Student: The target is the Barwin domain of pro-hevein, from the rubber tree Hevea brasiliensis. Its sequence is: GSASNVLATYHLYNSQDHGWDLNAASAYCSTWDANKPYSWRSKYGWTAFCGPVGAHGQSSCGKCLSVTNTGTGAKTTVRIVDQCSNGGLDLDVNVFRQLDTDGKGYERGHITVNYQFVDCGD

The starting design is a helical minibinder of 88 residues: NLKEELDRENEAILEQIEKLFREIQDILDEVQQSPEPDYALFNVAVKKFEEILEIIKKVDPKYKHYQQVMNRIERVYRDIMYFLGELQ

The predicted pose of the binder on its target:
Amino acid sequence: GSASNVLATYHLYNSQDHGWDLNAASAYCSTWDANKPYSWRSKYGWTAFCGPVGAHGQSSCGKCLSVTNTGTGAKTTVRIVDQCSNGGLDLDVNVFRQLDTDGKGYERGHITVNYQFVDCGD
Amino acid sequence: NLKEELDRENEAILEQIEKLFREIQDILDEVQQSPEPDYALFNVAVKKFEEILEIIKKVDPKYKHYQQVMNRIERVYRDIMYFLGELQ
């Protein structure tokens, strides 16, 4: 599934700085995924998911999204580790900055993205 | 020791706050998916958020998980503001 023109905000997961520890982040998906191997937890940057396409809640935990910033064209793959309520995505701040190549989204507090569920390869 | 006892007290408070976060998240997700504004349900989430703001005052700011709780408080605030249409 995919969605276009979706709101994406950022959250200070700072996952690398905290050893990719889902329990320390109080991430919604930690109930099921906290004990996944380090290689799984650190393979992709993290996001919370509450977008218009795709199940909300446990069934989307651990799935991957290809996310494209419509304003800059920047693209990356993220893993769903958390739930949000903004109608879109809440990206780890480092992922957000990676997509926000012109810096305008960070100043504004959000970007507009397209996303698509993709195979995580694991 | 004293540090371990203080950590246990902070953990108990954080468990209470975590339950409130989950309740708020579920409510806001339901409100976000509704085709019409559910003001009454939204107000329940706001009241629970206000409860978190009171409870967090009991947590030692130097406690190791304090900053993550504050970051999550900020996210809930942003979610509330996005629902209200403050970003245009």

What kind of site are we looking at?

Tutor: A surface of loops, helical segments and strands, mixing polar, charged and aromatic side chains. Nothing here is measured: every structure and every effect on binding is a model's prediction.

Student: How would R75M, in the binder's helix 3, change engagement with the target?

Tutor: It is predicted to weaken engagement, so we keep the starting design. Methionine removes a positive charge, but neither design has a reliable placement on the target, so contacts cannot explain the difference.

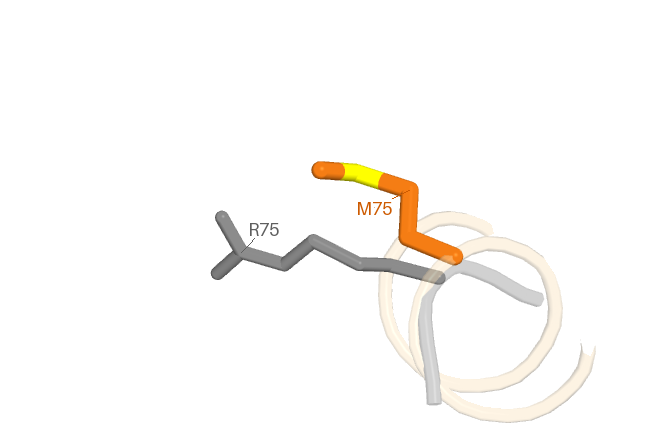
R75M, old side chain gray and new orange, with the old binder laid onto the new pose; target residues, otherwise blue, are too distant to draw. The close-ups each come from a single predicted structure, whose polar contacts are dashed; the text counts only contacts that most of the models share.

Student: Would L28T, in helix 1, help or hurt the interaction?

Tutor: Neither, really, in the prediction, and L28 stays. Threonine is smaller and more polar than leucine, but where the binder sits is uncertain with either.

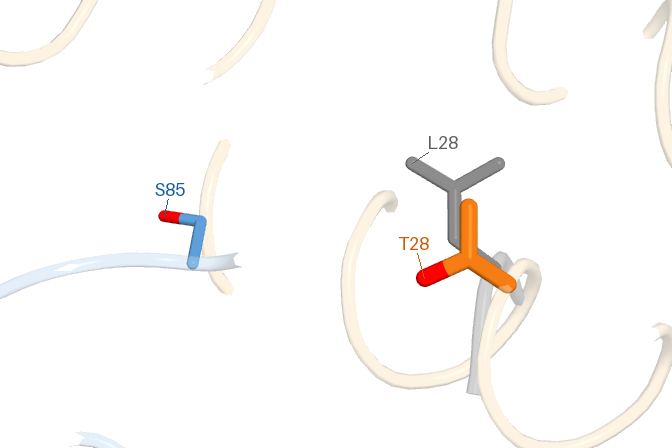
L28T with target S85, the old binder laid onto the new pose.

Student: Does the variant with E18L and Q33N, both in helix 1, bind more tightly than the start?

Tutor: Yes, it is predicted to, and it becomes the best design so far. The binder now has a credible pose, with L18 resting against target S26 and N33 just grazing target H56. Removing the negative charge at binder position 18 may help, but neither substitution is tested alone.

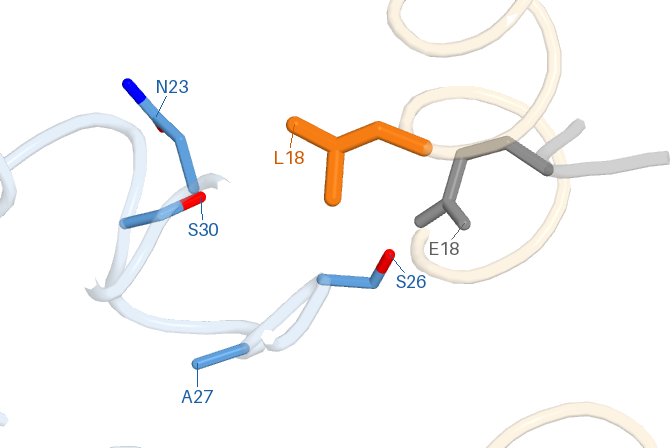
E18L with target N23, S26, A27 and S30.

Student: What would D29Q, also in helix 1, do to engagement?

Tutor: It greatly weakens predicted engagement, so D29 stays. That aspartate hydrogen-bonds to target H56 and lies against both it and target Q83. With the longer, neutral glutamine, the binder has no dependable pose. Perhaps the arrangement is easily upset in this design, though that does not prove the hydrogen bond essential.

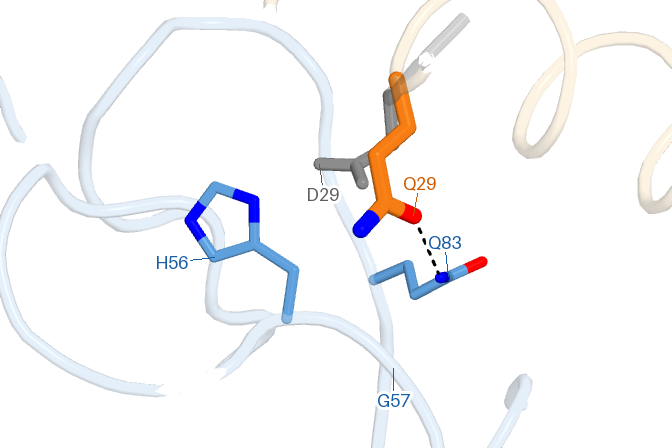
D29Q with target H56, G57 and Q83.

Student: Would H65M with R78F, both in helix 3, help or hurt?

Tutor: Hurt badly, by the prediction, and both are dropped. Beforehand, binder H65 sits against target A24, and R78 hydrogen-bonds to the backbone of target Y10. Phenylalanine's side chain cannot make that bond, but the variant's placement is too uncertain to show which substitution does the damage.

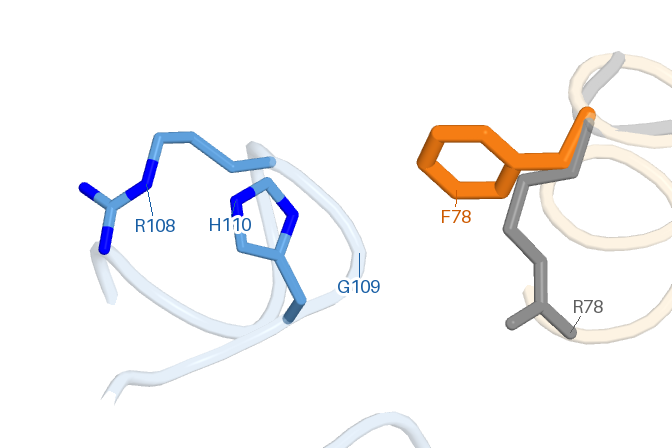
R78F with target R108, G109 and H110, the old binder laid onto the new pose.

Student: Does the L18R variant bind more tightly than the best design so far?

Tutor: Yes, far more tightly in the model, so R18 is carried forward. Leucine only leans on target S26. Arginine keeps that contact, extends along target N23 and hydrogen-bonds to its backbone. A long side chain tipped with hydrogen-bond donors seems to suit this spot.

Elsewhere, binder Q25 gives up its bonds to target Q83 and meets target C84. Binder Q32 trades packing on target S85 for a bond to its backbone, while binder F83 settles against that serine.

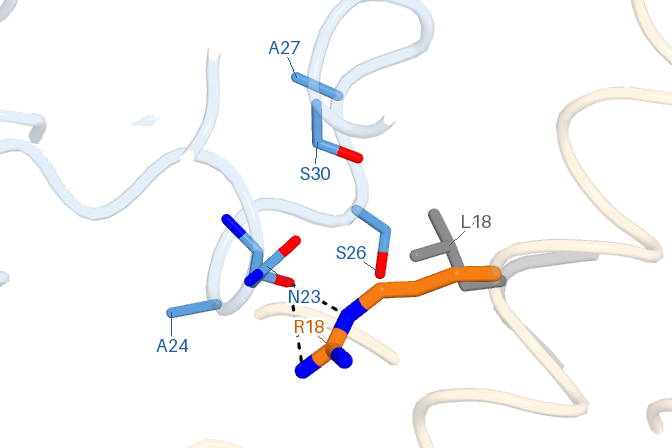
L18R with target N23, A24, S26, A27 and S30.

Student: How would R18Q, R72N and F83L together change engagement?

Tutor: They weaken computed engagement, and none is kept. Q18 still bonds to the backbone of target N23 but no longer packs against that residue. In helix 3, R72 makes a salt bridge with target D82 and bonds to the backbone of target S26; the short, neutral N72 only rests on the serine. L83 scarcely reaches target S85. The lost charge pair is a plausible cause, though it is not isolated.

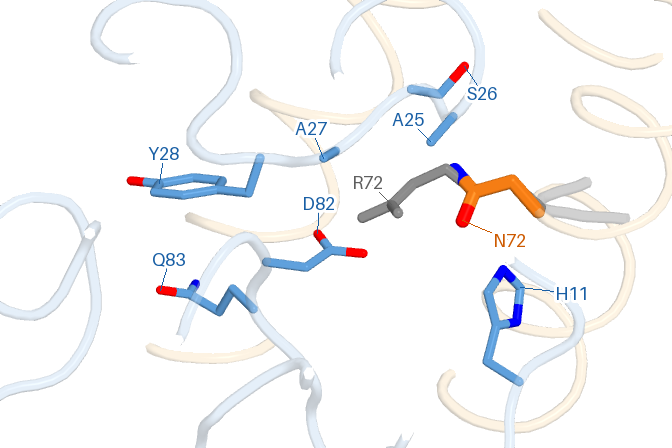
R72N with nearby target residues, including S26, Y28, D82 and Q83.

Student: Would Q68L with R72K, in helix 3, help or hurt?

Tutor: Help, according to the model, and both join the best design so far. Q68 hydrogen-bonds to target H18 and touches target H18 and A24. Leucine gives up the bond but covers both residues and target N14, suggesting that nonpolar packing suits this patch. K72 preserves arginine's contacts, including the salt bridge.

Binder R18 also gains a bond to target S26, and binder Q25 shifts from target C84 and S85 to bond with target D82 and Q83. Neither substitution can take sole credit.

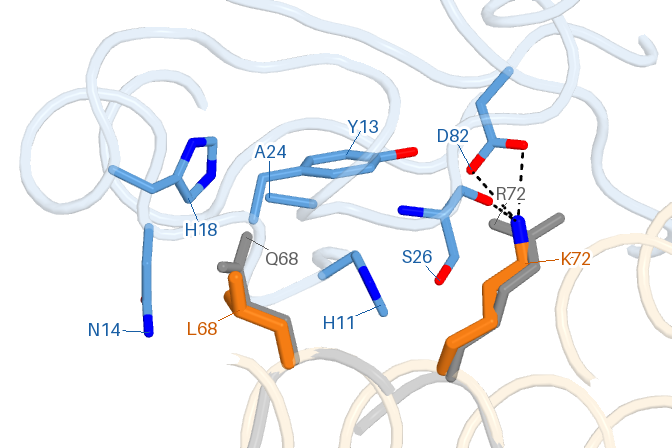
R72K and Q68L with target residues including N14, H18, A24, S26 and D82.

Student: Does a variant carrying H65V, N71Y and R75G bind more tightly?

Tutor: No, less tightly in the prediction, so it is set aside. V65 still meets target A24. Y71 lies against target L12 but loses asparagine's bond to that backbone.

R75 packs against target H11 and D90, forms salt bridges with target D82 and D90, and hydrogen-bonds to target Y13 and the backbone of target Q83. Glycine retains only a faint touch on the histidine, and it also tends to destabilize helices. Either effect could contribute, as could the change at binder position 71.

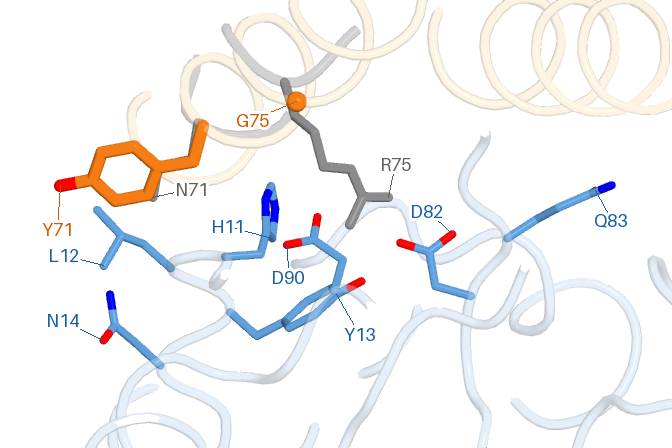
R75G and N71Y with target residues including H11, L12, Y13, D82 and D90.

Student: How would engagement respond to I13L, D29N and L68N?

Tutor: It is expected to weaken, so these are not adopted. Binder position 13 has no lasting contact either way. N29 stays against target H56 but loses the hydrogen bond, along with contact with target Q83. N68 replaces leucine's packing with bonds to target N14 and the backbones of target Y13 and A24. Polar groups must shed water to form such bonds, so these may not repay the lost packing.

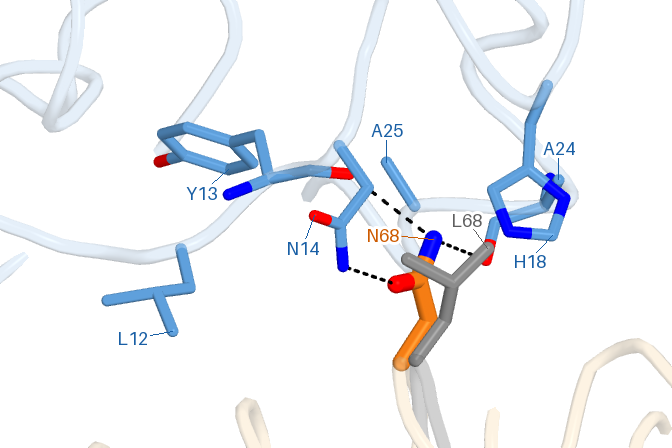
L68N with target L12, Y13, N14, H18, A24 and A25.

Student: Would L6R, early in helix 1, help or hurt?

Tutor: Neither, really: predicted binding is about the same, and L6 stays. Neither side chain steadily touches the target, which probably explains it. Binder N71 picks up packing against target L12, without evident benefit.

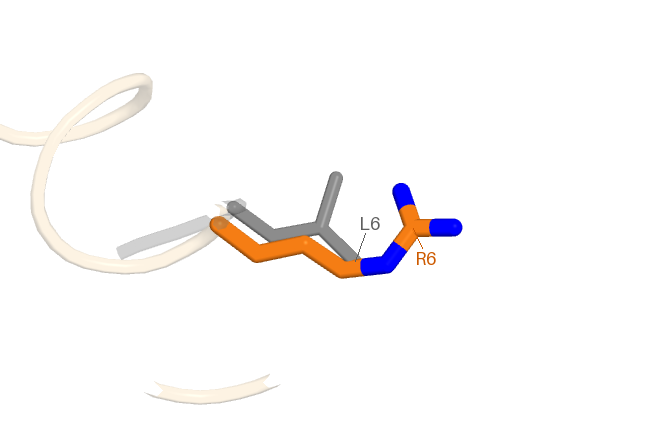
L6R, with no target residue near enough to draw.

Student: Does the variant with Q25E and L68M hold the target more tightly?

Tutor: No, the model has it binding less tightly, so Q25 and L68 remain. In helix 1, Q25 hydrogen-bonds to target D82; glutamate instead puts a negative charge beside that aspartate. M68 keeps leucine's partners and adds target Y13 and A25, while binder R18 and R75 lose bonds to target S26 and Q83, respectively. Charge repulsion is the likeliest explanation, although methionine's own effect is unknown.

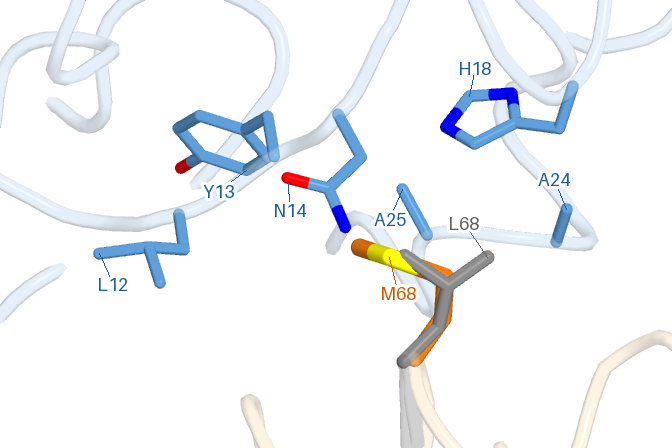
L68M with target L12, Y13, N14, H18, A24 and A25.

Student: How would E15N, R75M and Y82F change engagement?

Tutor: They slightly strengthen predicted engagement, and all are carried forward. N15, like the glutamate, only brushes target N23. M75 sacrifices arginine's salt bridges and hydrogen bonds, but still packs against target H11 and D90 and adds target C84. F82 meets target N86, where tyrosine has no stable contact.

R75M alone ranks worse in the starting design, so either its effect depends on the surrounding sequence or its companions offset a cost.

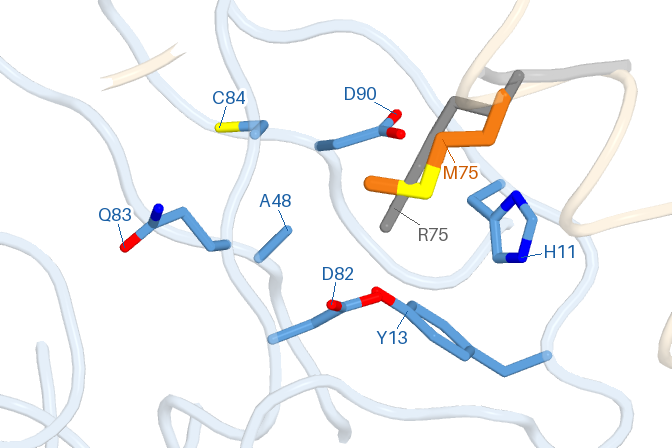
R75M with target residues including H11, Y13, D82, C84 and D90.

Student: Would F83V, late in helix 3, help or hurt?

Tutor: Help, the prediction says, making this the best design so far. By now F83 has no persistent target contact, and valine merely skims target S85. Binder D29 also loses its packing against target Q83. Less bulk may fit this edge better, but the contacts do not explain the gain.

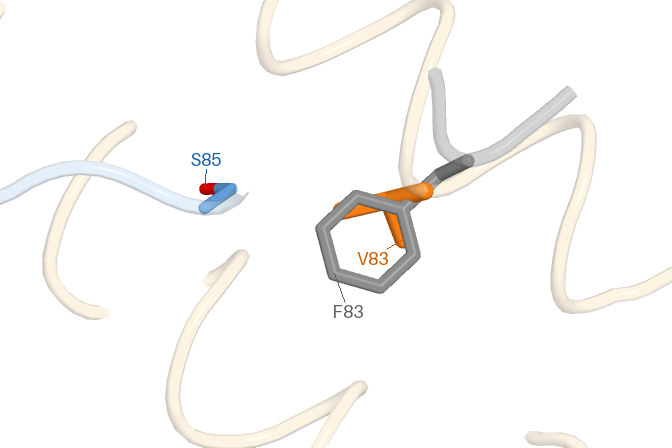
F83V with target S85.

Student: Does the variant with D29A and N43D bind more tightly?

Tutor: No, about as tightly in the model, and it is not kept. Alanine loses the bond and packing with target H56 and only grazes target Q83. Position 43, in binder helix 2, makes no steady contact either way. Binder R78 also loses a salt bridge with target D90. Those contacts appear dispensable here, unless N43D somehow compensates.

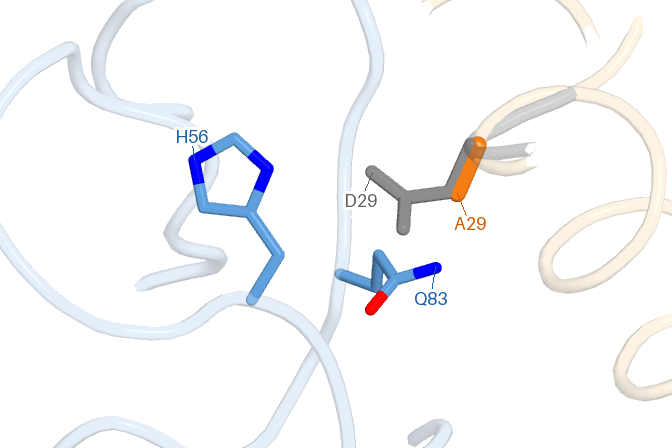
D29A with target H56 and Q83.

Student: How would F21L, D29Y and R78L change engagement?

Tutor: They leave predicted engagement about unchanged, and none is adopted. L21 loses phenylalanine's contact with target S26, Y29 touches target H56 without a hydrogen bond, and L78 cannot pair with target D90. Binder N15, R18 and Q25 lose some contacts too. Meanwhile, binder R22 gains bonds to target S30 and the backbone of target Y28, and binder Q25 packs against target Q83, which may balance the losses.

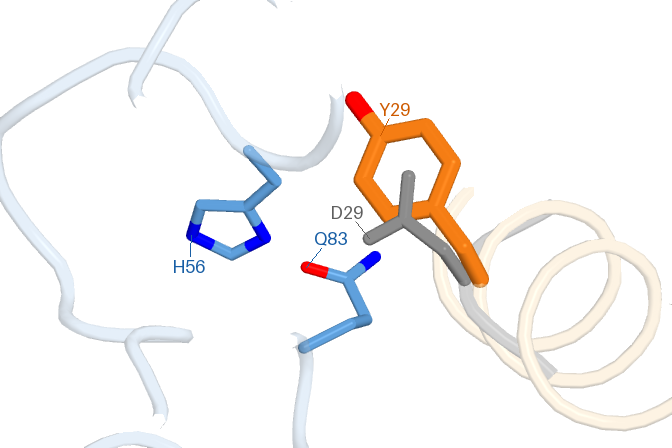
D29Y with target H56 and Q83.

Student: Which design ranks best overall?

Tutor: The one carrying E15N, E18R, Q33N, Q68L, R72K, R75M, Y82F and F83V relative to the start. Its predicted binding is far better than the starting design's, with a confidently modelled interface along helices 1 and 3. Its sequence is: NLKEELDRENEAILNQIRKLFREIQDILDEVQNSPEPDYALFNVAVKKFEEILEIIKKVDPKYKHYQLVMNKIEMVYRDIMFVLGELQ

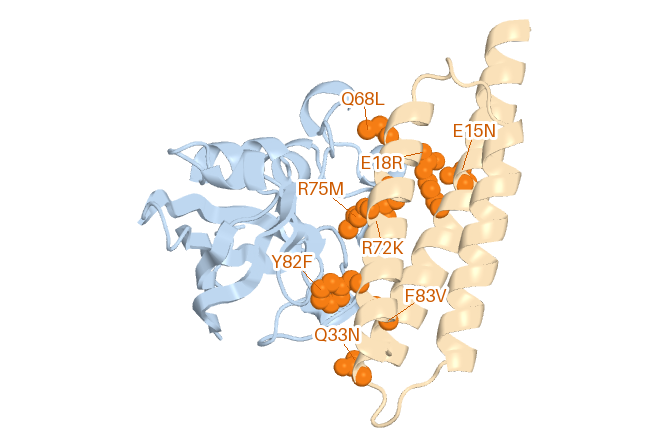
The whole final complex, target pale blue and binder pale orange, with side chains that differ from the start as orange spheres.

Student: So what does this target want from a binder?

Tutor: The predictions most clearly favor arginine at binder position 18, reaching target N23 and S26. Valine also beats phenylalanine at binder position 83, for unclear reasons.

Combined substitutions support the rest less directly. Near target D82, they favor a positive side chain at binder position 72 and neutral glutamine at 25. They also favor leucine at 68 against target N14, H18 and A24, asparagine at 71 for the backbone of target L12, and a long side chain at 75 across target H11 and D90.

Binder positions 29 and 78 seem to depend on context: changes there accompany a lost pose in an early design, yet other replacements are tolerated later. The predictions argue against placing an acid beside target D82, using short polar residues at binder positions 68 or 72, or cutting position 75 back to glycine.